The target is a DNA-binding transcriptional regulator of the Lrp family from Alphaproteobacteria, and the sequence shown may be only one domain of it. The binder is a nanobody of 112 residues. The site it was modelled against is a difficult mixture. Glu120, a single acidic residue, sits among the basic residues Arg87, Arg117 and Arg123, while Pro84, Ile88, Ile118, Ala121, Ala124, Leu125 and Pro126 offer patches of apolar surface. A binder therefore has to place each charge opposite its partner and still lay apolar groups against the surface between them.

Target sequence: MLDDKDEALILALERDARASVVALAREIGLSRSATQERLGRLQRGGAIAGFTVVRGRADGRTRLAAWLMIRHARGGTCARSVVPLKRIPEVKAVQSLAGDPDLLVQVSAADAADLNRIAEAVRALPGIGEVTTHVVLTDHLRRP

Starting nanobody: EVQLVESGGGLVQAGGSLRLSCVASGITYGLEAMAWYRQPPGNERDWVATIAYDIIIYADSVKGRFTVSRDNAKNTLYLQMNSLEPEDTATYYCWDTRRDIWGQGTLVTVSS

Folding the sequences together gives this model.
């Protein structure tokens, strides 16, 4: 069970994943060693699943974001499609939906030609029937 | 009229290699979005590999043993199959995903 200090620690890391243990300890009102022990416990217990980086672009160019809405081919299943979908680096999320469509796939592409290349690769995968591409024009809100 | 013709199948001993070809006729552009499938005797068609532009993806069962390549000047898709196992016995088909056209298939038999 997470106590109030565990929750505060997680919240602080959600704001700044690179926060030092000293800074975290100050914020939650514990010693450095007690804070380190809690952080270790939260990671071992799975309350903190991990940390990652967000890649930028050195030239400042914005990538296209798009969603592919996928209906399975007759006889297709998530099991047939999901594994190969995960192997396309430009695929950023794969979600099975209850209802229509069967899968929602988020992609990141350099431009429209790159998006078409990715979409064609997806259409050629097992179990994929219909693929509809929706380009994101404006990202109005994204919460972590 | 676009047609796909596979060739290069045959009988090979386990551990051996074969190279399959899929030649497209009736097109002037390369084979940009293609797949290889196989149908083992008495079973449904099973996915082997996809090639779309520079994206190449393999089924787990063939990864590391099979290689897809393409020669757009010859309108030919290749499947190099190494370290063949009896479980690789199947009729192999190429598929043009843009046009939804399949070849007639080429039989590969791997003996133990």
């Amino acid at each position: 069970m997470l106590d109030d200090k565990d929750e505060a620690l997680i919240l602080a890391l959600e704001r700044d994943a690179r926060a030092s243990v000293v800074a975290l300890a100050r914020e939650i009102g514990l010693s450095r060693s007690a804070t380190q022990e809690r952080l270790g416990r939260l990671q071992r217990g799975g309350a903190i699943a991990g940390f990652t980086v967000v890649r930028g672009r050195a030239d400042g160019r914005t990538r296209l974001a798009a969603w592919l809405m996928i209906r399975h081919a007759r006889g297709g299943t998530c099991a047939r499609s999901v594994v190969p979908l995960k192997r396309i680096p430009e695929v950023k999320a794969v979600q099975s939906l209850a209802g229509d469509p069967d899968l929602l796939v988020q992609v990141s592409a350099a431009d429209a030609a790159d998006l078409n290349r990715i979409a064609e690769a997806v259409r050629a995968l097992p179990g994929i029937g219909e693929v509809t591409t929706h380009v994101v024009l404006t990202d109005h809100l994204r919460r972590p | 009229e676009v047609q796909l013709v596979e060739s290069g199948g045959g009988l090979v001993q386990a551990g051996g290699s074969l190279r399959l070809s899929c030649v497209a006729s009736g097109i002037t552009y390369g084979l940009e979005a293609m797949a290889w499938y196989r149908q083992p005797p008495g079973n449904e068609r099973d996915w082997v590999a996809t090639i779309a532009y520079d994206i190449i993806i393999y089924a787990d069962s063939v990864k590391g043993r099979f290689t897809v390549s393409r020669d757009n000047a010859k309108n030919t898709l290749y499947l190099q199959m190494n370290s063949l196992e009896p479980e690789d016995t199947a009729t192999y088909y190429c598929w043009d995903t843009r046009r939804d056209i399949w070849g007639q298939g080429t039989l590969v038999t791997v003996s133990s």

Residues are numbered sequentially along each chain, not by an antibody scheme. In the starting model, CDR2 did much of the work: Asp54 formed a salt bridge with the target's Arg117, Ile55 and Ile57 covered apolar surface, and Thr50 hydrogen-bonded to the backbone of Ala124. Arg98 in CDR3 paired with Glu120, and Asp60 in the framework paired with Arg87. The structures here are models, and whether each change strengthened or weakened binding was computed, never tested by experiment.

Each step altered the working design, meaning the best version so far by prediction.

## Step 1: Y29D

This mutation replaced Tyr29 in CDR1, an aromatic residue with no lasting contact to the target, with a smaller, negatively charged aspartate. It was predicted to be helpful, so Asp29 was carried forward. The new side chain did not touch the target either. Elsewhere, the binder's Tyr53 lost its hydrogen bond to Asn116, and Asp54 kept its salt bridge to Arg117 but packed against it less closely. The contacts do not explain the predicted gain.

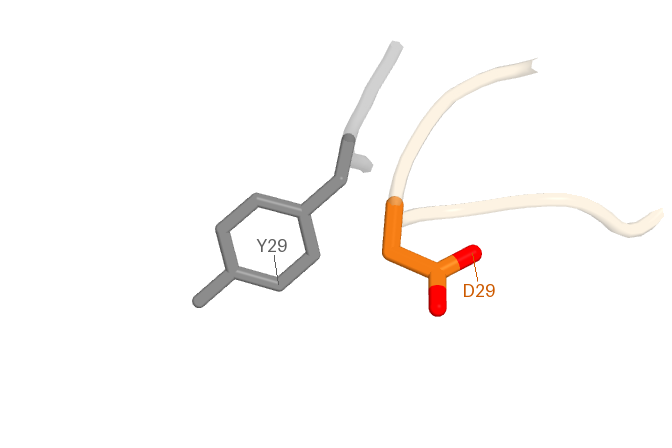
Close-up of Y29D, with the old side chain in gray and the new one in orange; target residues would be blue, but none is close enough to be drawn. Each close-up shows one of several predicted models, with close polar atoms joined by dashes; the text goes by what most predictions agree on, which may be fewer bonds.

## Step 2: A33G

Ala33, also in CDR1, made only a light contact with the target's Glu120. Glycine removed its methyl group. Predicted affinity decreased sharply, and the working design kept Ala33. The model could no longer settle on a reliable placement for the nanobody, so there are no new contacts to read. Glycine makes a backbone more flexible, which may have loosened the loop, but so slight a contact does not account for so large an effect.

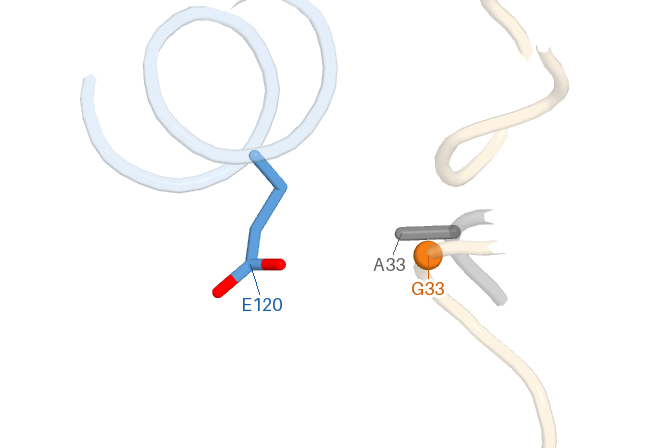
Close-up of A33G beside the target's Glu120.

## Step 3: M34F

Met34 sits next door in CDR1, where it grazed the target's Ala124. The mutation exchanged its flexible chain for a rigid aromatic ring. This was expected to hurt binding, though not drastically, and Met34 was retained. Phe34 held no lasting contact with the target. The stiffer, bulkier ring probably suited this spot less well than methionine did.

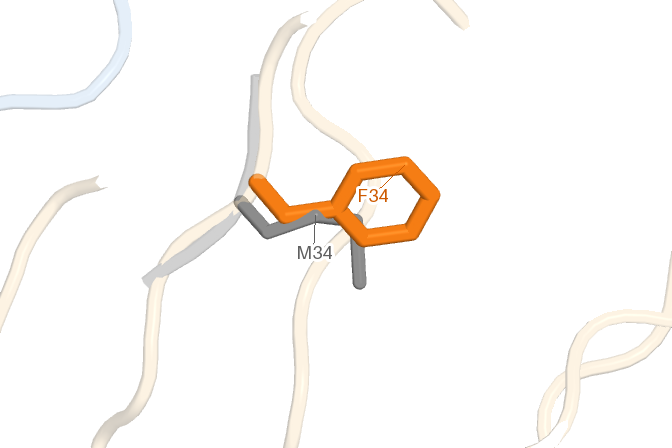
Close-up of M34F, with no target residue close enough to be drawn.

## Step 4: R98A

Arg98 in CDR3 formed a salt bridge with the target's Glu120. Alanine kept neither the positive charge nor the reach. The mutation was predicted to be strongly harmful and was not adopted. No dependable pose emerged for the variant. The likely reason is the loss of a positive charge opposite the one acidic residue in the site.

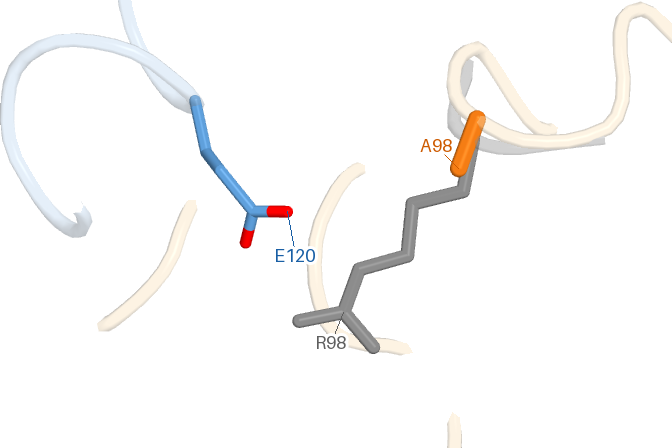
Close-up of R98A laid onto the earlier design's pose, with the target's Glu120.

## Step 5: T50I/Y53Q/Y58E

Three CDR2 residues changed together. Thr50 hydrogen-bonded to the backbone of the target's Ala124 and packed on Ala124 and Leu125. Tyr53 packed on Arg117 and Glu120 and hydrogen-bonded to Glu120. Tyr58 used its own backbone to hydrogen-bond to Arg87. The combination was expected to hurt badly, and the working design stayed as it was. The predicted binding mode became unreliable. Isoleucine cannot replace threonine's hydrogen bond, but with three mutations at once the damage cannot be assigned to any one of them.

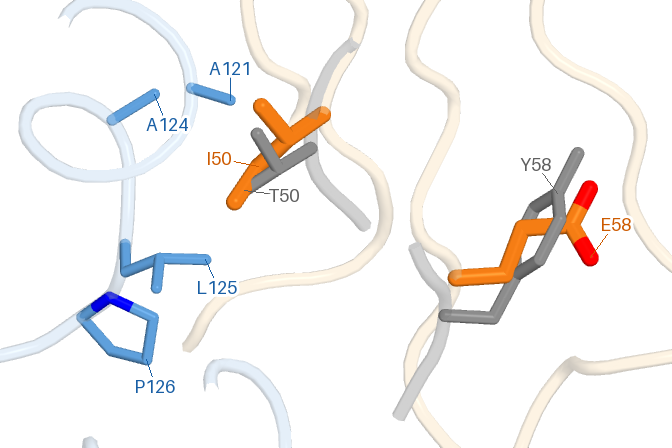
Close-up of T50I and Y58E, with the target's Ala121, Ala124, Leu125 and Pro126.

## Step 6: D54S/Y58D/A59L

This step again changed three CDR2 positions. Asp54 held its salt bridge with the target's Arg117, Tyr58 made its backbone hydrogen bond to Arg87, and Ala59 lightly touched Arg87. Predicted affinity fell steeply, so none of the three was kept. The model gave no trustworthy position for the variant. Serine has no charge to offer Arg117, which may have contributed, but this step does not separate that loss from the other two changes.

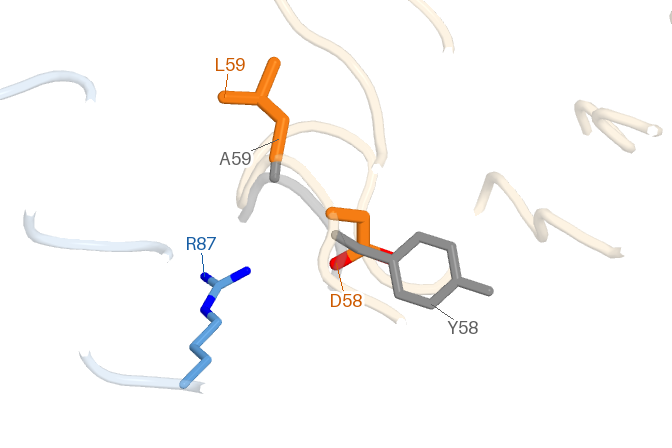
Close-up of Y58D and A59L beside the target's Arg87.

## Step 7: A33G/I56K/T97A

A33G returned, now with two companions. Ala33 still brushed Glu120, Ile56 in CDR2 had no lasting contact, and Thr97 in CDR3 packed on the target's Ala124. Together the three were predicted to be helpful, and all were carried forward. Gly33 lightly touched Glu120 and Ala124, Lys56 remained without a lasting contact, and Ala97 still packed on Ala124. Nearby, Ala52 gained packing on Glu120 and Ile57 gained packing on Leu125, while Tyr53 exchanged its hydrogen bond to Glu120 for one to Asn116. A33G alone had been predicted to be very harmful in this same background, so its effect seems to depend on its companions. Which of them mattered is unresolved.

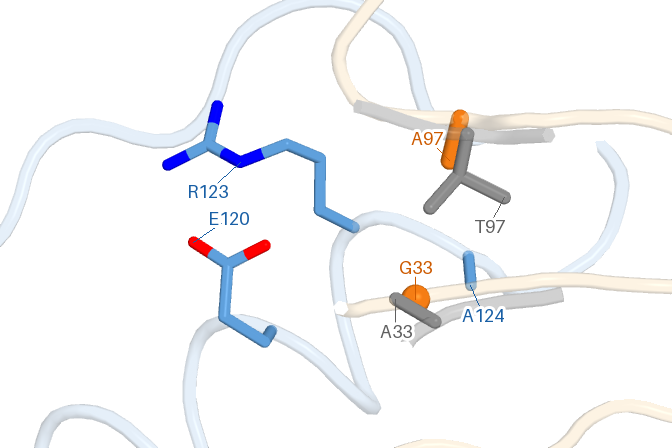
Close-up of T97A and A33G, with the target's Glu120, Arg123 and Ala124.

## Step 8: T50I

Here T50I was made alone. Thr50 still hydrogen-bonded to the backbone of the target's Ala124 and packed on Ala124 and Leu125. The single mutation was predicted to be severely harmful, and threonine stayed. Once more, the modelled complex could not be placed with confidence. Isoleucine is similar in size but has no hydroxyl, so losing the hydrogen bond is the likeliest cause. This mutation could have been enough to spoil the triple change in step 5.

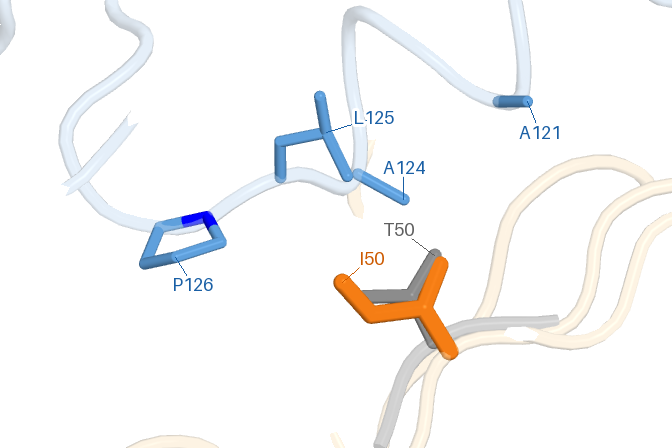
Close-up of T50I, with the target's Ala121, Ala124, Leu125 and Pro126.

## Step 9: I57Y

Ile57 in CDR2 packed on the target's Pro84, Arg87, Ile88 and Leu125, a largely apolar patch. Tyrosine brought a larger aromatic ring and a polar hydroxyl. Binding was expected to suffer greatly, and Ile57 was kept. The variant yielded no pose worth interpreting. A compact, fully apolar side chain probably suits this patch better than a bulkier one with a polar end.

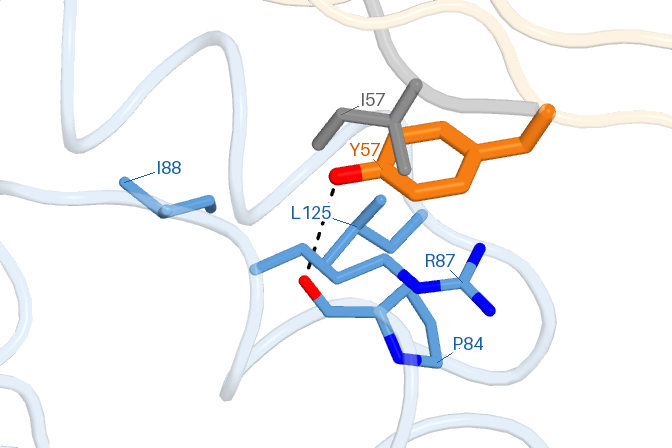
Close-up of I57Y, with the target's Pro84, Arg87, Ile88 and Leu125.

## Step 10: D54S

This step tested D54S by itself. Asp54 packed on the target's Arg117 and formed a salt bridge with it. Serine is smaller and uncharged. Predicted affinity dropped by a large margin, leaving Asp54 in place. Ser54 made no lasting contact with the target. The result fits a simple reading: Arg117 needs a negative charge opposite it, and serine's hydroxyl is a poor substitute.

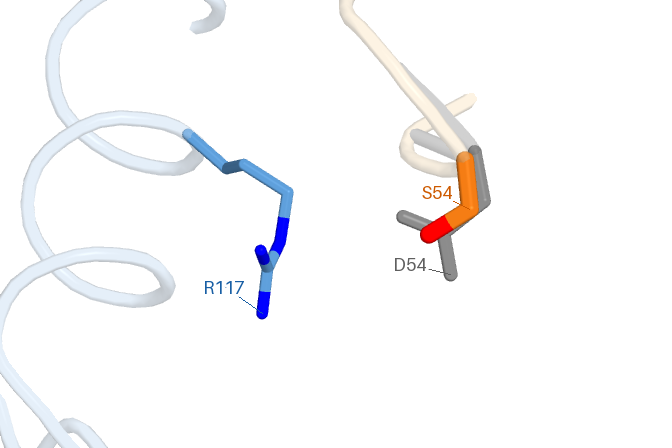
Close-up of D54S beside the target's Arg117.

## Step 11: T50V/A52K/Y53F

Three CDR2 residues changed again. Thr50 had its hydrogen bond to the backbone of Ala124 and its packing on Ala124 and Leu125. Ala52 packed on the target's Glu120 and Ala121. Tyr53 hydrogen-bonded to Asn116 and packed on Arg117 and Glu120. The set was predicted to be very harmful, and the working design was unchanged. Its binding pose could not be modelled reliably. Valine, like isoleucine, lacks the hydroxyl of Thr50, which is a plausible part of the problem. The shares of A52K and Y53F remain unknown.

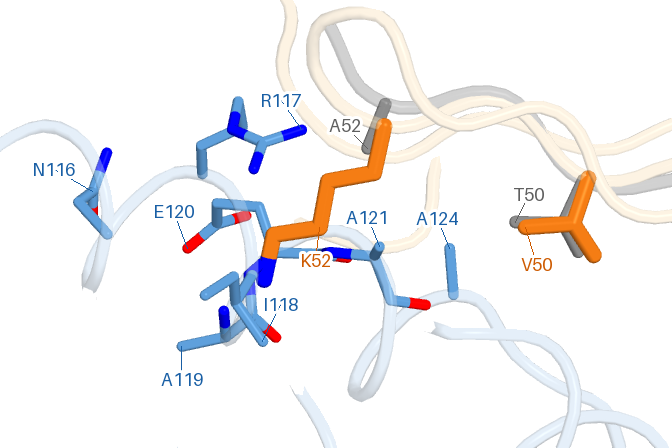
Close-up of A52K and T50V laid onto the earlier design's pose, with the target's Asn116, Arg117, Ile118, Ala119, Glu120, Ala121 and Ala124.

## Step 12: E32R

Glu32 in CDR1 packed on the target's Glu120, which placed two negative charges close together. Arginine reversed the binder's charge. The mutation was predicted to be helpful, and Arg32 joined the working design. It still packed on Glu120 and now formed a salt bridge with it. Removing the repulsion between like charges probably accounts for at least part of the expected gain.

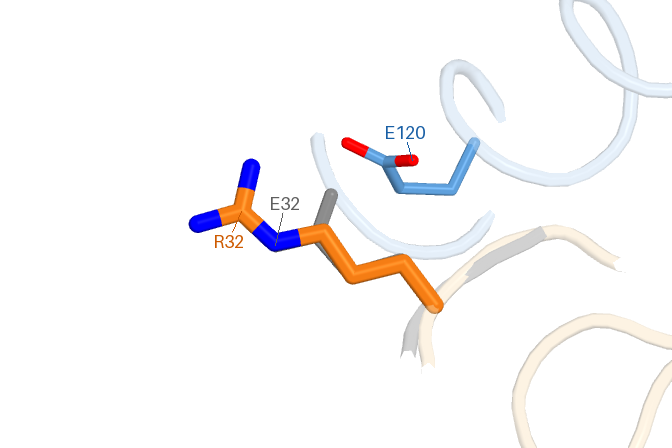
Close-up of E32R beside the target's Glu120.

## Step 13: R32H/G33Y/Y58W

Arg32 packed on the target's Glu120 and formed a salt bridge with it, Gly33 lightly touched Glu120 and Ala124, and Tyr58 made its backbone hydrogen bond to Arg87. Changing all three was expected to hurt severely, so the working design kept its residues. The variant's placement on the target was too uncertain to interpret. Tyrosine adds a great deal of bulk where glycine had been, which may have caused a clash, but the step does not isolate that change.

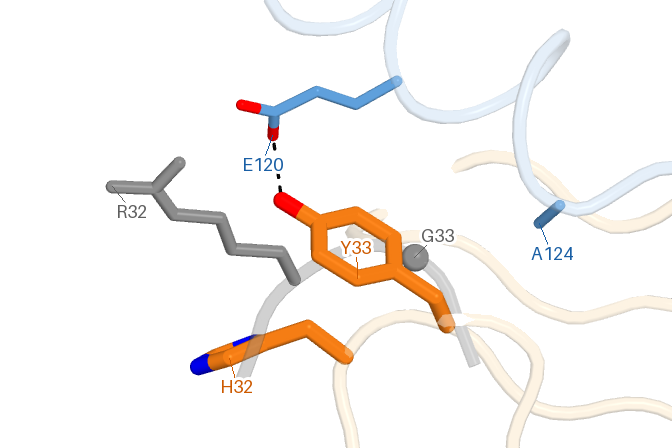
Close-up of G33Y and R32H, with the target's Glu120 and Ala124.

## Step 14: Y53H

Tyr53 in CDR2 hydrogen-bonded to the target's Asn116 and packed on Arg117 and Glu120. Histidine kept an aromatic ring, but a smaller one. The mutation was predicted to be harmless, with essentially no change in affinity, and Tyr53 stayed. His53 packed on Arg117 and hydrogen-bonded to Glu120 instead of Asn116. One polar contact seems to have made up for the other.

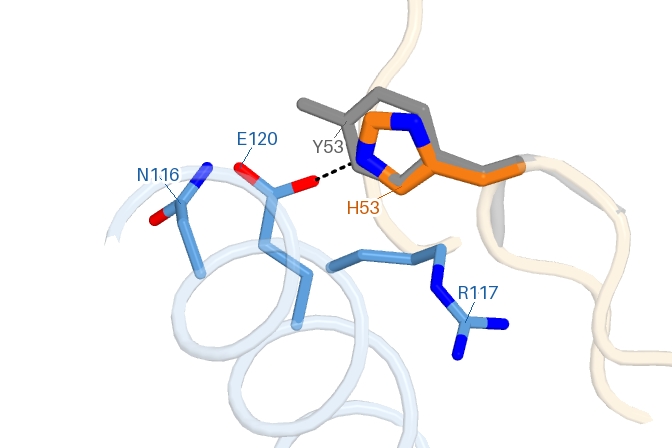
Close-up of Y53H, with the target's Asn116, Arg117 and Glu120.

## Step 15: R32H

Arg32 packed on the target's Glu120 and held a salt bridge with it. This time histidine replaced it alone. Predicted affinity was about the same, and Arg32 remained. His32 only grazed Glu120, so the salt bridge appears to add little by itself. Avoiding a negative charge here may matter more than supplying a full positive one. The outcome also makes R32H an unlikely sole cause of the predicted loss in step 13.

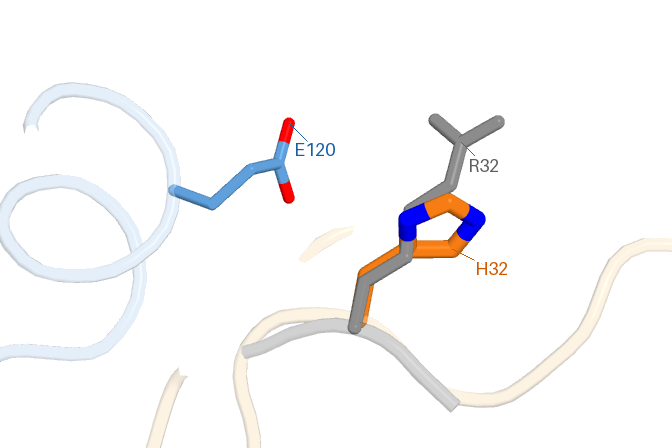
Close-up of R32H beside the target's Glu120.

## Step 16: Y53N

Tyr53 was again the residue changed, with its hydrogen bond to the target's Asn116 and its packing on Arg117 and Glu120. Asparagine is polar but shorter, and it has no ring. The mutation was predicted to be harmful, though not among the worst, and was left out. Asn53 packed on Arg117 but lost the contacts with Asn116 and Glu120. Its smaller size probably explains the loss, since histidine had kept a hydrogen bond here.

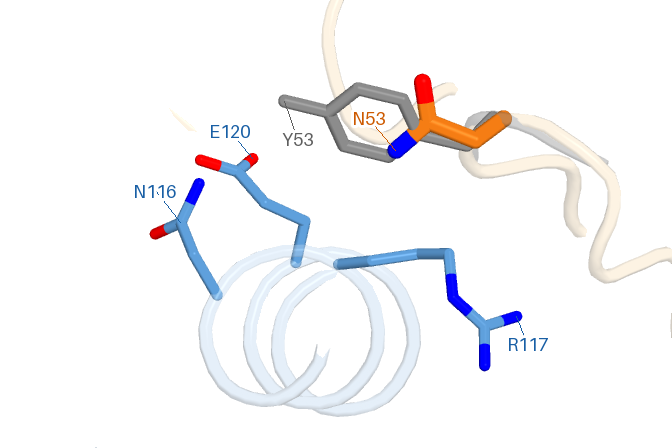
Close-up of Y53N, with the target's Asn116, Arg117 and Glu120.

## Step 17: T50A/Y53L/A59V

Thr50 hydrogen-bonded to the backbone of the target's Ala124 and packed on Ala124 and Leu125. Tyr53 bonded to Asn116 and packed on Arg117 and Glu120, and Ala59 lightly touched Arg87. The three changes together were predicted to weaken binding greatly, and none was adopted. No credible pose was recovered. Alanine removes the hydroxyl of Thr50, and leucine removes the polar group of Tyr53. Either loss could have contributed, but their effects cannot be separated.

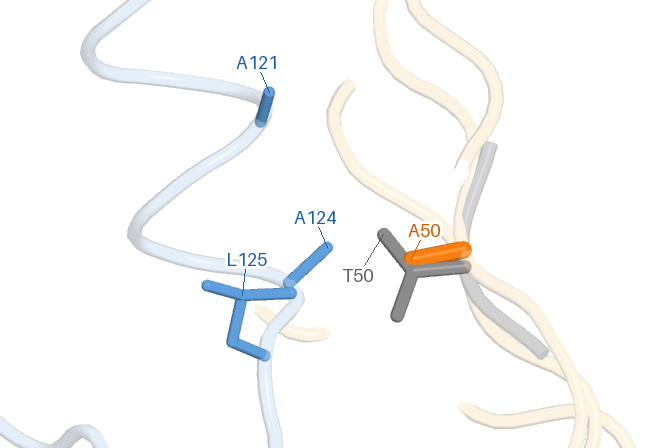
Close-up of T50A, with the target's Ala121, Ala124 and Leu125.

## Step 18: A52L

Ala52 in CDR2 packed on the target's Glu120 and Ala121. Leucine kept the apolar character but added bulk. The mutation was expected to be severely damaging, and Ala52 was retained. The model did not converge on a position it could support. There was probably too little room for the larger side chain.

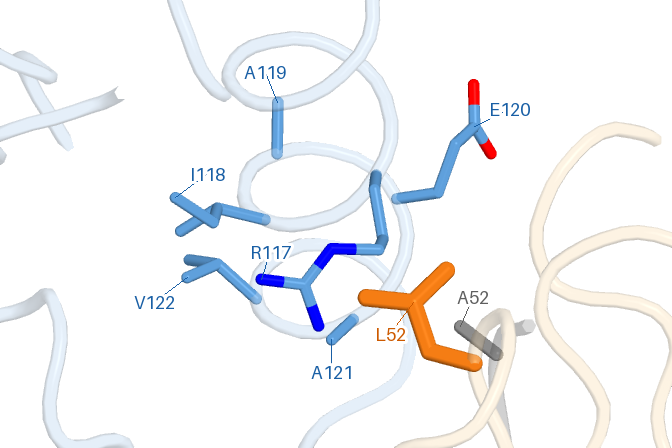
Close-up of A52L laid onto the earlier design's pose, with the target's Arg117, Ile118, Ala119, Glu120, Ala121 and Val122.

## The final design

The best design by prediction was the one reached at step 12. It carries Y29D, E32R, A33G, I56K and T97A, and its predicted affinity is far higher than that of the starting nanobody.

Final nanobody: EVQLVESGGGLVQAGGSLRLSCVASGITDGLRGMAWYRQPPGNERDWVATIAYDIKIYADSVKGRFTVSRDNAKNTLYLQMNSLEPEDTATYYCWDARRDIWGQGTLVTVSS

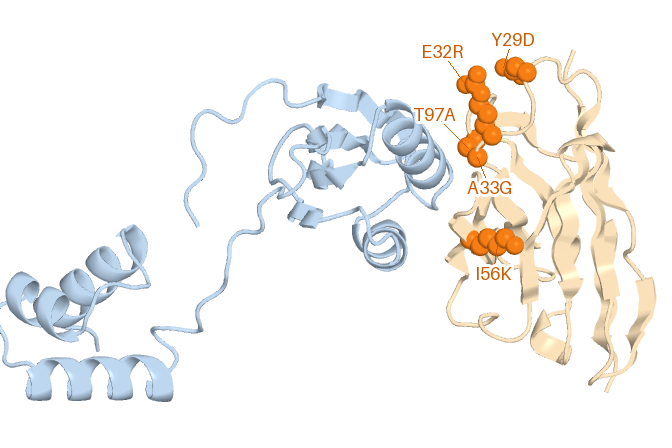
The whole final complex, with the target in pale blue, the binder in pale orange, and the side chains that differ from the start shown as orange spheres.

## What this target wants from a binder

The predictions favor a binder that answers the site's charges one by one. Arg117 wants an acidic partner, and Asp54 supplies it; serine was predicted to be a poor replacement. Glu120 wants the positive charge of Arg98. At position 32, which also faces Glu120, arginine and histidine were predicted to be about equal and glutamate worse, so the main rule there is to avoid a negative charge. Asp60 pairs with Arg87 in the final model, though it was never varied.

Position 50 calls for a small side chain with a hydroxyl that can reach the backbone of Ala124. Isoleucine failed there by itself in the predictions, and valine and alanine failed only in combinations. Position 52 favors alanine, since leucine appeared too large. Position 57 favors isoleucine against Pro84, Arg87 and Ile88, and tyrosine is best avoided. Position 53 suits a ring that can also form a hydrogen bond: tyrosine and histidine were predicted to be equivalent, and asparagine weaker. At position 34, methionine was favored over phenylalanine.

Other lessons are less certain. Glycine at position 33 was expected to hurt alone but appeared in a helpful trio, so it should be judged together with its neighbors. The separate effects of I56K and T97A are unknown, as are those of the changes at Tyr58 and Ala59. The predicted benefit of Y29D has no visible explanation in the contacts. Trp47, Ile55 and Trp95 cover apolar parts of the site in the final model, but no step tested them.